# Fitting a minibinder to a helix-turn-helix protein

A methionine lies midway along the main helix of this binding site, with isoleucine and valines extending a greasy stripe on either side. It belongs to our target, a DNA-binding helix-turn-helix protein from the Terrabacteria group.

Target sequence: MSLSIQERLKDLRVERGLTLGQLAEQTGLSKSALGSYETEDFKDISHYALIRLAKFYGVTADYLLGLSEMKNHPNADLADLRLSDEMIDLLKSGRIDNTLLCELAAHPDFPRLMADLEIYVNGTALKQAQGANAIVDTMSATVIKKHNPGMSDTQLRQLITAHIDEDEFCRYVIQRDINGIALALRETHKDDFFSVPEDNPLKER

Starting minibinder: SREAQAVRDSFEEYFQNPGSVEAMKAFLNALYRYFKVTFPLEDDEIVEEAARGVETLKNYGYSEEQVRELQDYVRELPELN

The predicted pose of the binder on its target:
């Protein structure tokens, strides 16, 4: 149900138990102006009055103007969690299973998964792998020099084995972490299978 | 091989402990053993090239002091093994 600007302003005042005179005193706006904002005859609210009323009531100007149904920025109380508005909206949407997300995050290996993901995403892995491979490359140069031109396929494979593809390695470690967590979570839910109709992937095969 | 597995295992530990001098030492030791058993190299050849490789770590987030510590460690590897 969408409220008019007049209805929103009146509801906010009445919620706080304020008369128009008390509101005028506390906002610095005239009593007659405040009264006209709350009636159907009202047409104009000055920019200053709108800002003062929004600040006084602790609501957004968008709410007062009817541009939003939300009185507050919906996630302001959660700022200490350092989660984006998009993340909080997702958590509130019902599009994901918050209980399962909590189980994932509470798993003892979840901090390791996050650390490994951070290393990959932030480019830390690239620098560290490059450093390790630089050492491998300098040591490999000695082998190549001693066996030039007659290096065997076996010797080449042994040098390649020492060299690390950091992108593939990082992705492997992340996959291993999430696979281990997934298996552990499935194990904790085995008794719950009684409660779920047979939506078993093995049934489809 | 046992030595190839040790290189992979020590690399994983190094990878999960960014900037750890001790994890890098373990990696260098494993790498030294792998090269020594896999290729017909003299200890001086392995150590000299490893120390040169360690010098490049300055470009990858290691301090001058850490590089020197690692180079000193590399020079001790033949005695440790």
């Amino acid at each position: 149900m969408s409220l008019s600007i007049q209805e929103r302003l009146k509801d906010l005042r009445v919620e706080r138990g304020l008369t128009l005179g008390q509101l005028a005193e506390q906002t610095g706006l005239s009593k007659s102006a405040l009264g006209s904002y709350e009636t159907e005859d009202f047409k104009d609210i000055s920019h200053y009055a709108l800002i003062r009323l929004a600040k006084f009531y602790g609501v957004t100007a968008d709410y007062l103007l009817g541009l939003s149904e939300m009185k507050n920025h919906p996630n302001a109380d959660l700022a200490d969690l350092r989660l984006s508005d998009e993340m909080i909206d997702l958590l509130k949407s019902g599009r994901i299973d918050n209980t399962l997300l909590c189980e994932l995050a509470a798993h003892p290996d979840f901090p390791r998964l996050m650390a490994d993901l951070e290393i990959y995403v932030n480019g830390t892995a690239l620098k560290q792998a490059q450093g390790a491979n630089a050492i491998v490359d300098t040591m490999s140069a000695t082998v190549i020099k001693k066996h030039n031109p007659g290096m065997s396929d076996t010797q080449l494979r042994q040098l390649i084995t020492a060299h690390i593809d950091e992108d593939e390695f990082c992705r492997y470690v992340i996959q291993r972490d999430i696979n281990g967590i997934a298996l552990a979570l499935r194990e904790t839910h085995k008794d719950d299978f009684f409660s779920v109709p047979e939506d078993n992937p093995l049934k489809e095969r | 091989s046992r030595e190839a597995q040790a290189v992979r295992d020590s690399f994983e530990e190094y990878f999960q402990n960014p900037g750890s001098v001790e994890a890098m030492k373990a990696f260098l030791n494993a790498l030294y053993r792998y090269f020594k058993v896999t290729f017909p190299l003299e200890d001086d050849e392995i150590v000299e090239e490893a120390a040169r490789g360690v010098e490049t770590l300055k470009n990858y987030g290691y301090s001058e002091e850490q590089v020197r510590e690692l180079q000193d460690y590399v020079r001790e590897l033949p005695e440790l093994n």

Every structure and outcome here is computed, with no binding measurement behind it. Each step edits the running best, initially the starting design. The binder has 81 residues, so residues numbered above 100 are always the target's.

## Step 1: phenylalanine 39 to aspartate, glycine 53 to alanine

Phe39, on helix 2, rests against Val143, Gln158 and Leu159; Gly53, on helix 3, grazes Ile135 and Thr138. Under these edits, predicted binding is worse.

Ala53 settles against both neighbors. Asp39 hydrogen-bonds to His147 but leaves Gln158 and Leu159, probably a poor trade for the ring's nonpolar cover.

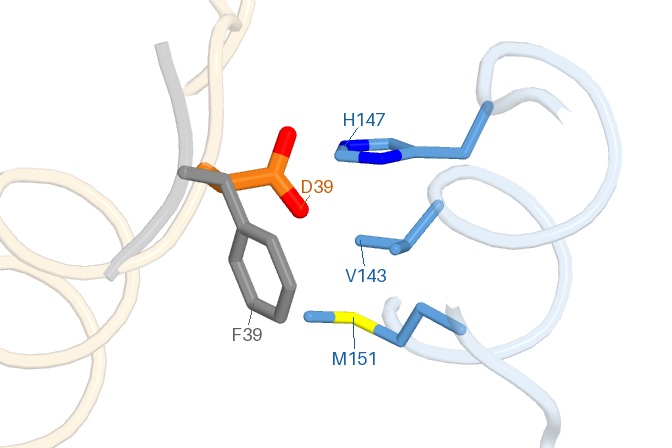
Phenylalanine 39 (gray, overlaid on the new pose) to aspartate (orange), with target Val143, His147 and Met151 in blue. In every panel, a dashed line is a polar contact in that particular model; the discussion ignores those that don't recur across predictions.

## Step 2: phenylalanine 39 to threonine, alanine 50 to leucine

Phe39 covers the Val143 patch, while Ala50, on helix 3, meets Met139. Applied to the running best, the pair is predicted to disfavor binding.

Thr39 reaches only Val143, and Leu50 finds no new partner. Threonine seems too short to replace the ring.

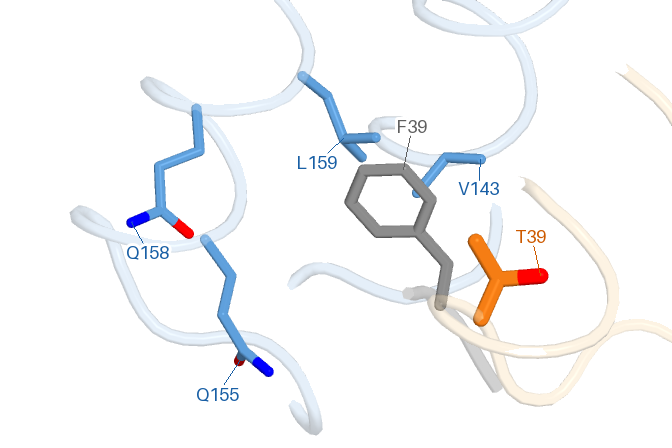
Phenylalanine 39 to threonine, near Val143, Gln158 and Leu159.

## Step 3: glutamine 16 to alanine, leucine 28 to phenylalanine

Gln16, on helix 1, hydrogen-bonds to Asp116; Leu28, on helix 2, touches Ile135. When modelled, these edits neither help nor hurt binding.

Phe28 keeps Ile135, and Ala16 loses the bond, which may be worth little or be offset by the larger ring. Neither edit stays.

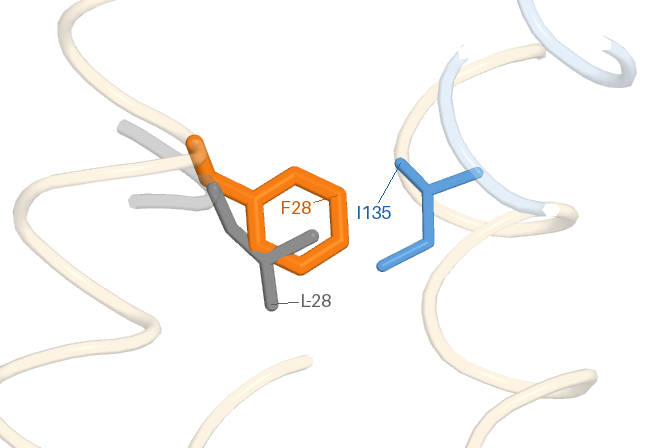
Leucine 28 to phenylalanine, beside Ile135.

## Step 4: proline 18 to leucine, isoleucine 46 to valine

Pro18, in a loop, leans on Gln128; Ile46, on helix 3, skims Met139. So here's the deal with this variant: it's predicted to bind worse.

Val46 still skims Met139. Leu18 adds Ile119 and Ala129, but Phe11 and Tyr14 lose packing. Proline's rigidity may help position those neighbors.

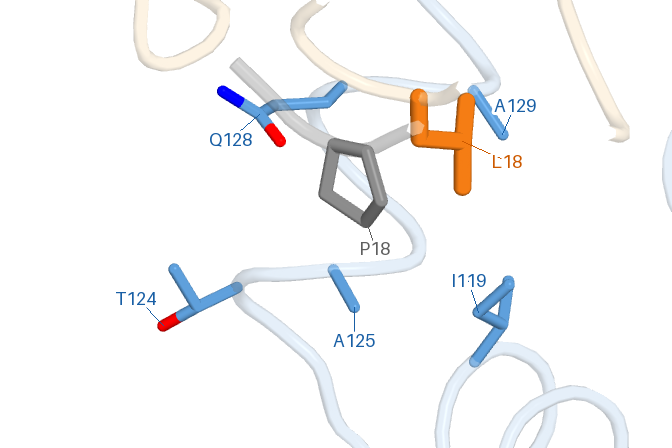
Proline 18 to leucine, near Ile119, Gln128 and Ala129.

## Step 5: phenylalanine 11 to isoleucine, phenylalanine 35 to valine, glycine 53 to tryptophan

Phe11, on helix 1, nestles among Ala129, Ala132, Ile164 and Phe169. Phe35, on helix 2, covers Met139, Ser140, Val143 and Leu159, while Gly53 hardly reaches the target. Under these edits, computed binding is essentially unaffected.

Both smaller residues shed contacts, while Trp53 spreads over Ile135, Thr138 and Met139, perhaps compensating. None is kept.

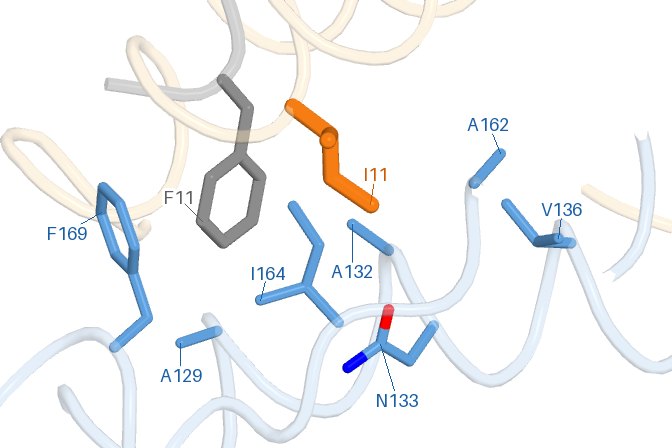
Phenylalanine 11 to isoleucine, among Ala132, Ile164 and Phe169.

## Step 6: proline 18 to leucine, phenylalanine 39 to lysine, glutamate 49 to isoleucine

Pro18 touches Gln128, Phe39 the Val143 patch, and Glu49, on helix 3, Met139 and Thr142. Applied to the running best, the trio strongly disfavors predicted binding.

The binder cannot be placed reliably, so contacts offer no explanation. Loosening a loop while putting charge on a greasy patch is a plausible cause.

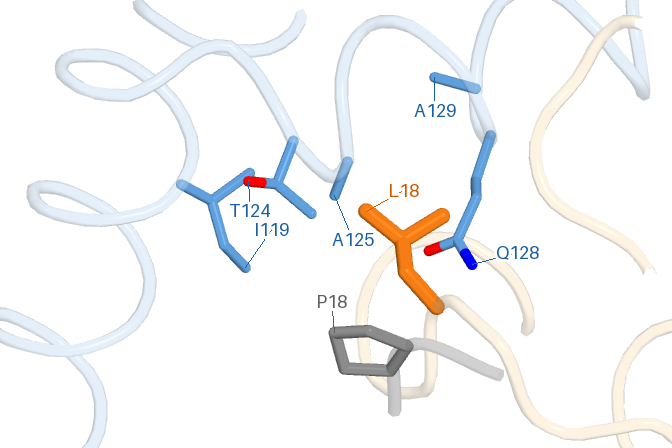
Proline 18 to leucine, with Ile119, Ala125 and Gln128.

## Step 7: arginine 8 to leucine, alanine 50 to valine

Arg8, on helix 1, brushes Thr161, and Ala50 sits against Met139. When modelled, these edits hurt binding.

Leu8 has no lasting contact, Val50 keeps Met139, and Phe35 loses Ser140. As in step 2, a larger residue 50 might crowd the methionine, though neither step isolates it.

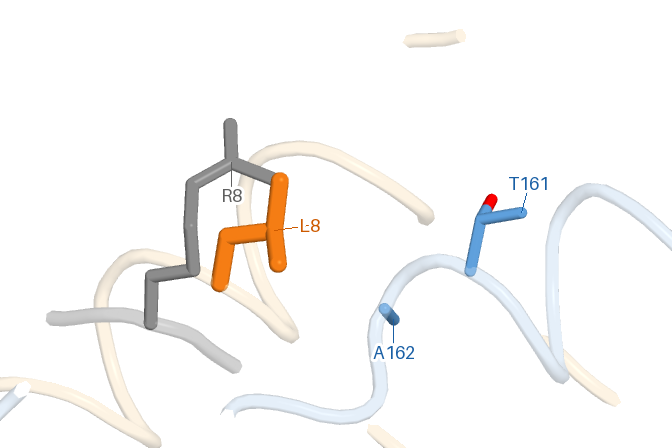
Arginine 8 to leucine, near Thr161 and Ala162.

## Step 8: glutamine 16 to glutamate, glycine 53 to alanine, tyrosine 60 to lysine

Gln16 bonds to Asp116, Gly53 grazes Ile135, and loop residue Tyr60 lies across Lys127, Gln130 and Gly131. Here's the deal: this variant is expected to bind worse.

Ala53 gains packing. Glu16 forms a salt bridge with Arg176 but sits near negative Asp116, while Lys60 makes only glancing contact around positive Lys127. Like charges and lost aromatic packing are likely costs.

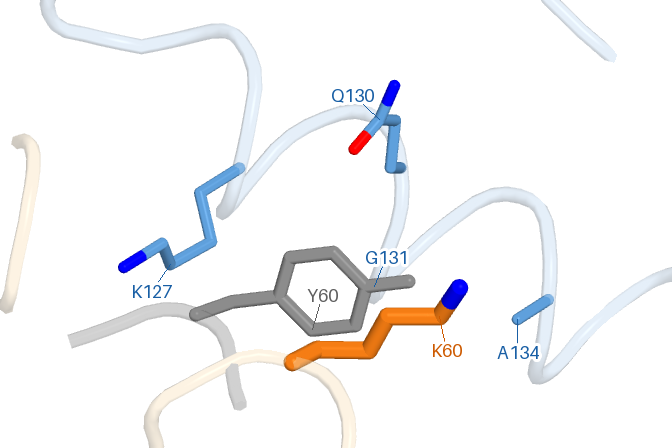
Tyrosine 60 to lysine, near Lys127, Gln130 and Gly131.

## Step 9: leucine 41 to tyrosine, glycine 53 to alanine

Leu41, in a loop, touches Val143; Gly53 lies just off Ile135 and Thr138. Under these edits, modelled binding is worse.

Ala53 closes that gap and Tyr41 adds His147, but Phe39 loses Val143. The tyrosine may be displacing a useful neighbor.

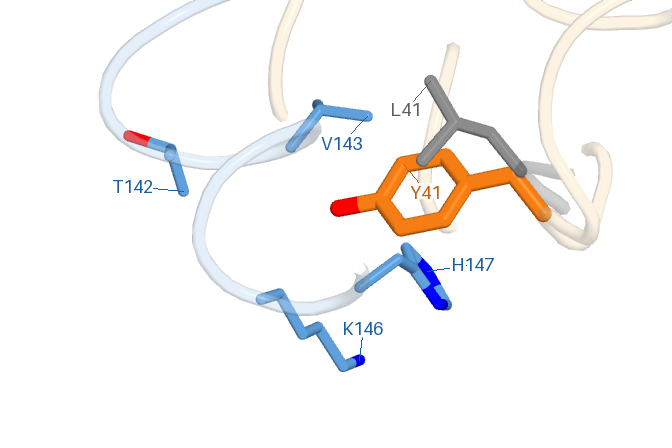
Leucine 41 to tyrosine, beside Val143 and His147.

## Step 10: phenylalanine 15 to leucine, threonine 38 to isoleucine, proline 40 to glycine

Phe15, on helix 1, contacts Ile119, Ala125, Phe169 and Cys170. Thr38, on helix 2, meets Gln158; loop residue Pro40 touches His147 and bonds through its backbone to Lys146. Applied to the running best, the set is roughly binding-neutral in the prediction.

Ile38 and Gly40 disengage. Leu15 trades Ile119 and Cys170 for Gln128, Ala129 and Glu166, so gains and losses may cancel. The set is dropped.

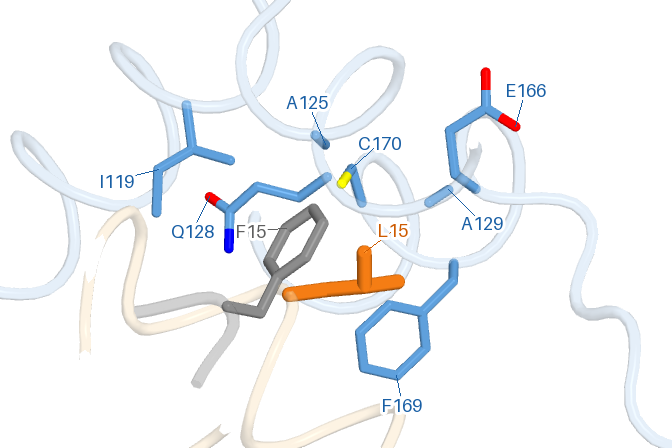
Phenylalanine 15 to leucine, among Ala125, Glu166 and Phe169.

## Step 11: tyrosine 34 to phenylalanine, glutamate 49 to asparagine, asparagine 59 to glycine

Tyr34, on helix 2, touches Ala162 and hydrogen-bonds to Gln158's backbone. On helix 3, Glu49 meets Met139 and Thr142, and Asn59 skims Lys127. When modelled, the edits neither help nor hurt binding.

Asn49 and Gly59 keep the old contacts. Phe34 rests on Gln158 and Leu159, possibly making up for the missing hydroxyl's bond. The running best stands.

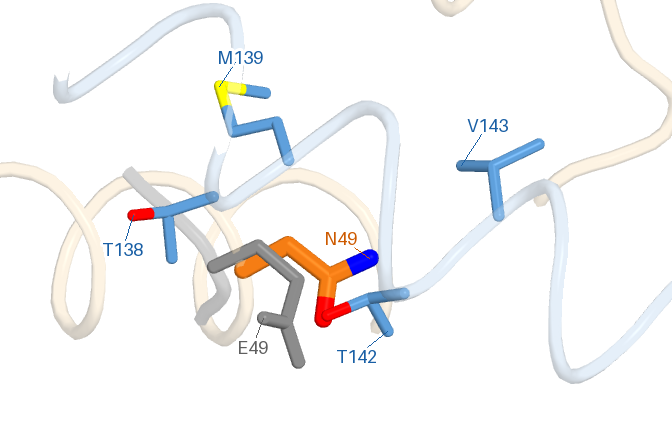
Glutamate 49 to asparagine, beside Met139 and Thr142.

## Step 12: glutamate 45 to glutamine, glutamate 49 to proline, glycine 53 to tyrosine

Along helix 3, Glu45 pairs with Lys146, Glu49 touches Met139 and Thr142, and Gly53 grazes Ile135. The deal with this variant: it's predicted to bind worse.

Gln45 shifts to Thr142, Pro49 to Thr138, and Tyr53 stretches from Gly131 to Thr138. The lost salt bridge and a helix-straining proline probably outweigh that added surface.

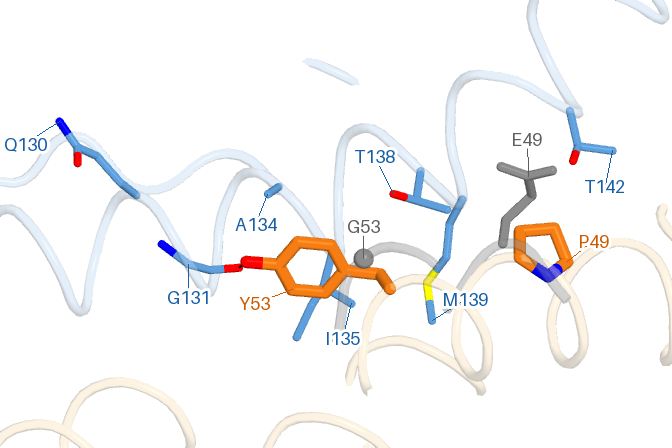
Glycine 53 to tyrosine and glutamate 49 to proline, along Gly131, Ile135 and Thr138.

## Step 13: phenylalanine 11 to serine, phenylalanine 15 to tryptophan, asparagine 59 to glutamate

Both phenylalanines press into the patch around Phe169; Asn59 brushes Lys127. Under these edits, computed binding is worse.

Trp15 keeps Phe169 but shifts toward Ala129, Gln130 and Glu166, and Glu59 stays marginal. Ser11 scarcely reaches Ala132 and Ile164, likely leaving a nonpolar hollow underfilled.

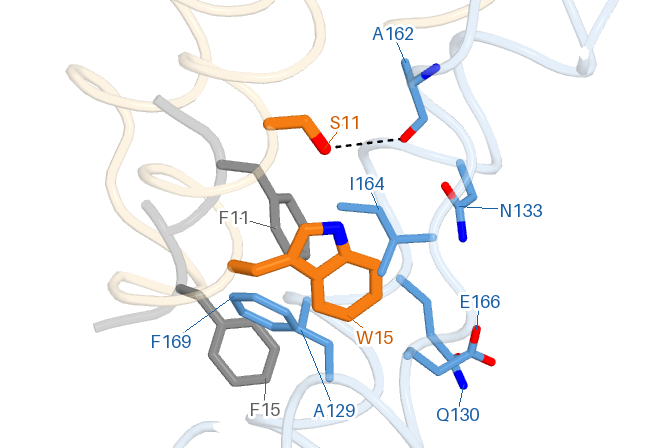
Phenylalanine 15 to tryptophan and phenylalanine 11 to serine, near Ala129, Ile164 and Phe169.

## Step 14: phenylalanine 15 to leucine, glutamine 16 to histidine

Phe15 sits among Ile119, Ala125, Phe169 and Cys170, and Gln16 bonds to Asp116. Applied to the running best, the pair favors predicted binding and carries forward.

Leu15 keeps Ala125 and Phe169, His16 preserves the hydrogen bond, and Phe27 gains Ile164. The smaller leucine may let the binder seat better, but the contacts don't clearly explain the gain.

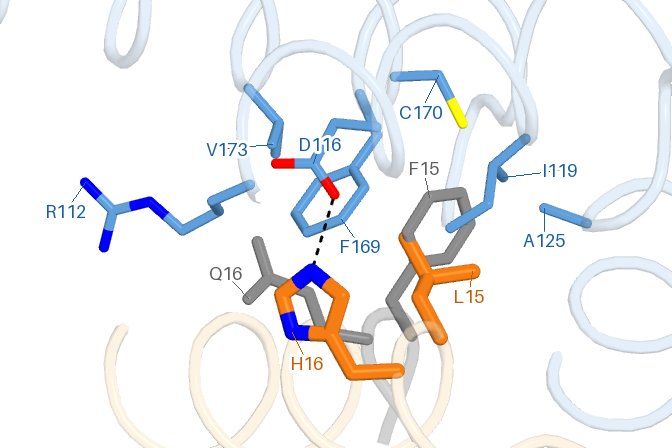
Phenylalanine 15 to leucine and glutamine 16 to histidine, near Asp116, Ala125 and Phe169.

## Step 15: glutamate 12 to leucine, leucine 57 to alanine

Glu12, on helix 1, touches Phe169 and Val173 and forms a salt bridge with Arg176. Leu57, on helix 3, covers Gly131 and Ile135. When modelled, these edits neither help nor hurt binding.

Leu12 keeps only the packing, and Ala57 lets go. Neighbors appear to compensate: Asp9 takes up Arg176, and Val54 reaches Ile135. Neither edit is retained.

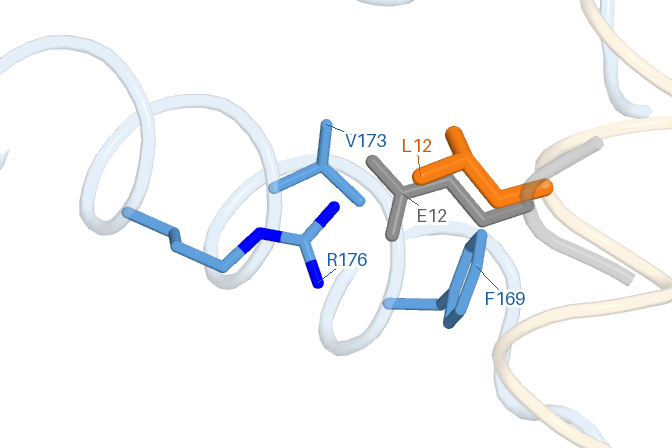
Glutamate 12 to leucine, beside Phe169, Val173 and Arg176.

## Step 16: alanine 4 to leucine, proline 40 to glycine, glutamate 49 to serine

Ala4, on helix 1, hardly reaches Thr161, Pro40's backbone bonds to Lys146, and Glu49 meets Met139. So here's the deal: this variant is predicted to bind better, and it becomes the running best.

Leu4 rests on Thr161, and Ser49 touches Thr138 and Met139. Gly40 loosens from Lys146, but Phe39's backbone bonds to His147. Longer reach and a resettled loop may both contribute.

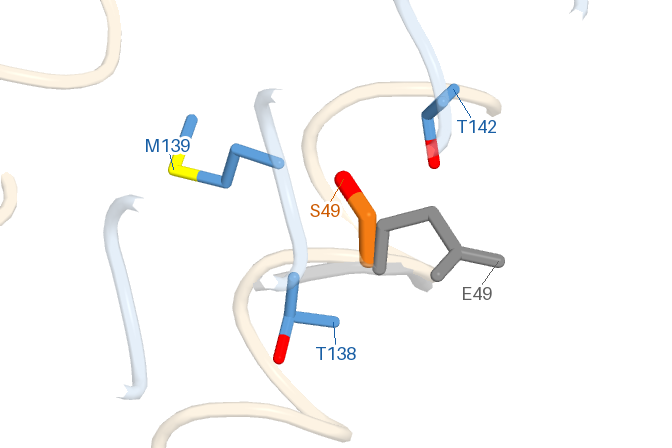
Glutamate 49 to serine, near Thr138, Met139 and Thr142.

## Step 17: tyrosine 14 to isoleucine, phenylalanine 27 to tyrosine

Tyr14, on helix 1, leans on Gln128; Phe27, on helix 2, touches Ala132 and Ile164. Under these edits, predicted binding is far better, and both are kept.

Ile14 retains Gln128. Tyr27 leaves Ile164 but hydrogen-bonds to Ala132's backbone, while Arg52 gains a bond to Thr142. The new hydroxyl plausibly anchors the ring where a small alanine leaves backbone accessible, though neither edit is tested alone.

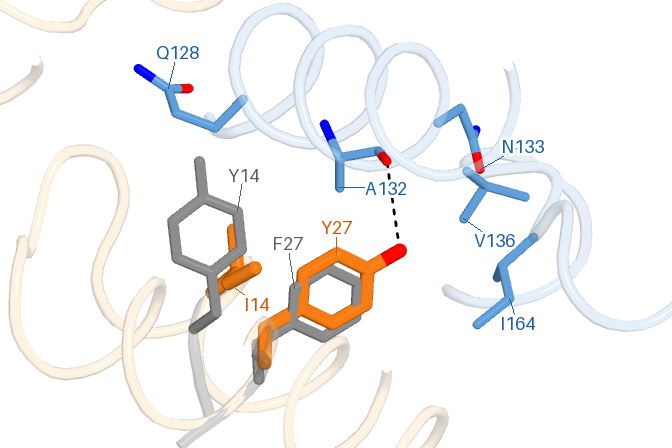
Phenylalanine 27 to tyrosine and tyrosine 14 to isoleucine, near Gln128, Ala132 and Ile164.

## What this target wants

The overall best combines steps 14, 16 and 17 and is predicted to bind far better than the start, with a confidently modelled interface.

Final sequence: SRELQAVRDSFEEILHNPGSVEAMKAYLNALYRYFKVTFGLEDDEIVESAARGVETLKNYGYSEEQVRELQDYVRELPELN

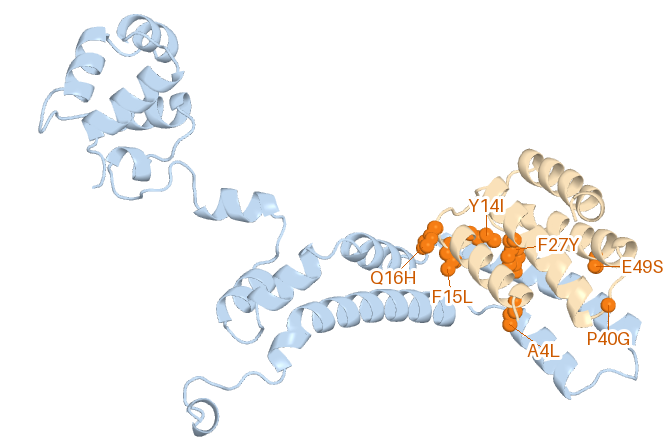
The final complex, with the target pale blue, the binder pale orange and side chains that differ from the start as orange spheres.

The predictions favor a broad nonpolar face: Phe11 and Leu15 against the target's Phe169, and Leu31, Phe35 and Phe39 along its stripe of Ile135, Met139 and Val143. They also favor hydrogen bonds from Tyr27 to Ala132's backbone and from His16 to Asp116, aliphatic side chains at binder positions 4 and 14, and small ones at 49 and 50, beside Met139.

Because the edits come in groups, these preferences are inferences. Predicted binding falls in variants with a polar or charged residue at 39, serine at 11, leucine replacing Pro18, extra bulk at 41 or 50, proline within helix 3, or like charges facing Asp116 and Lys127, so those are the choices to avoid.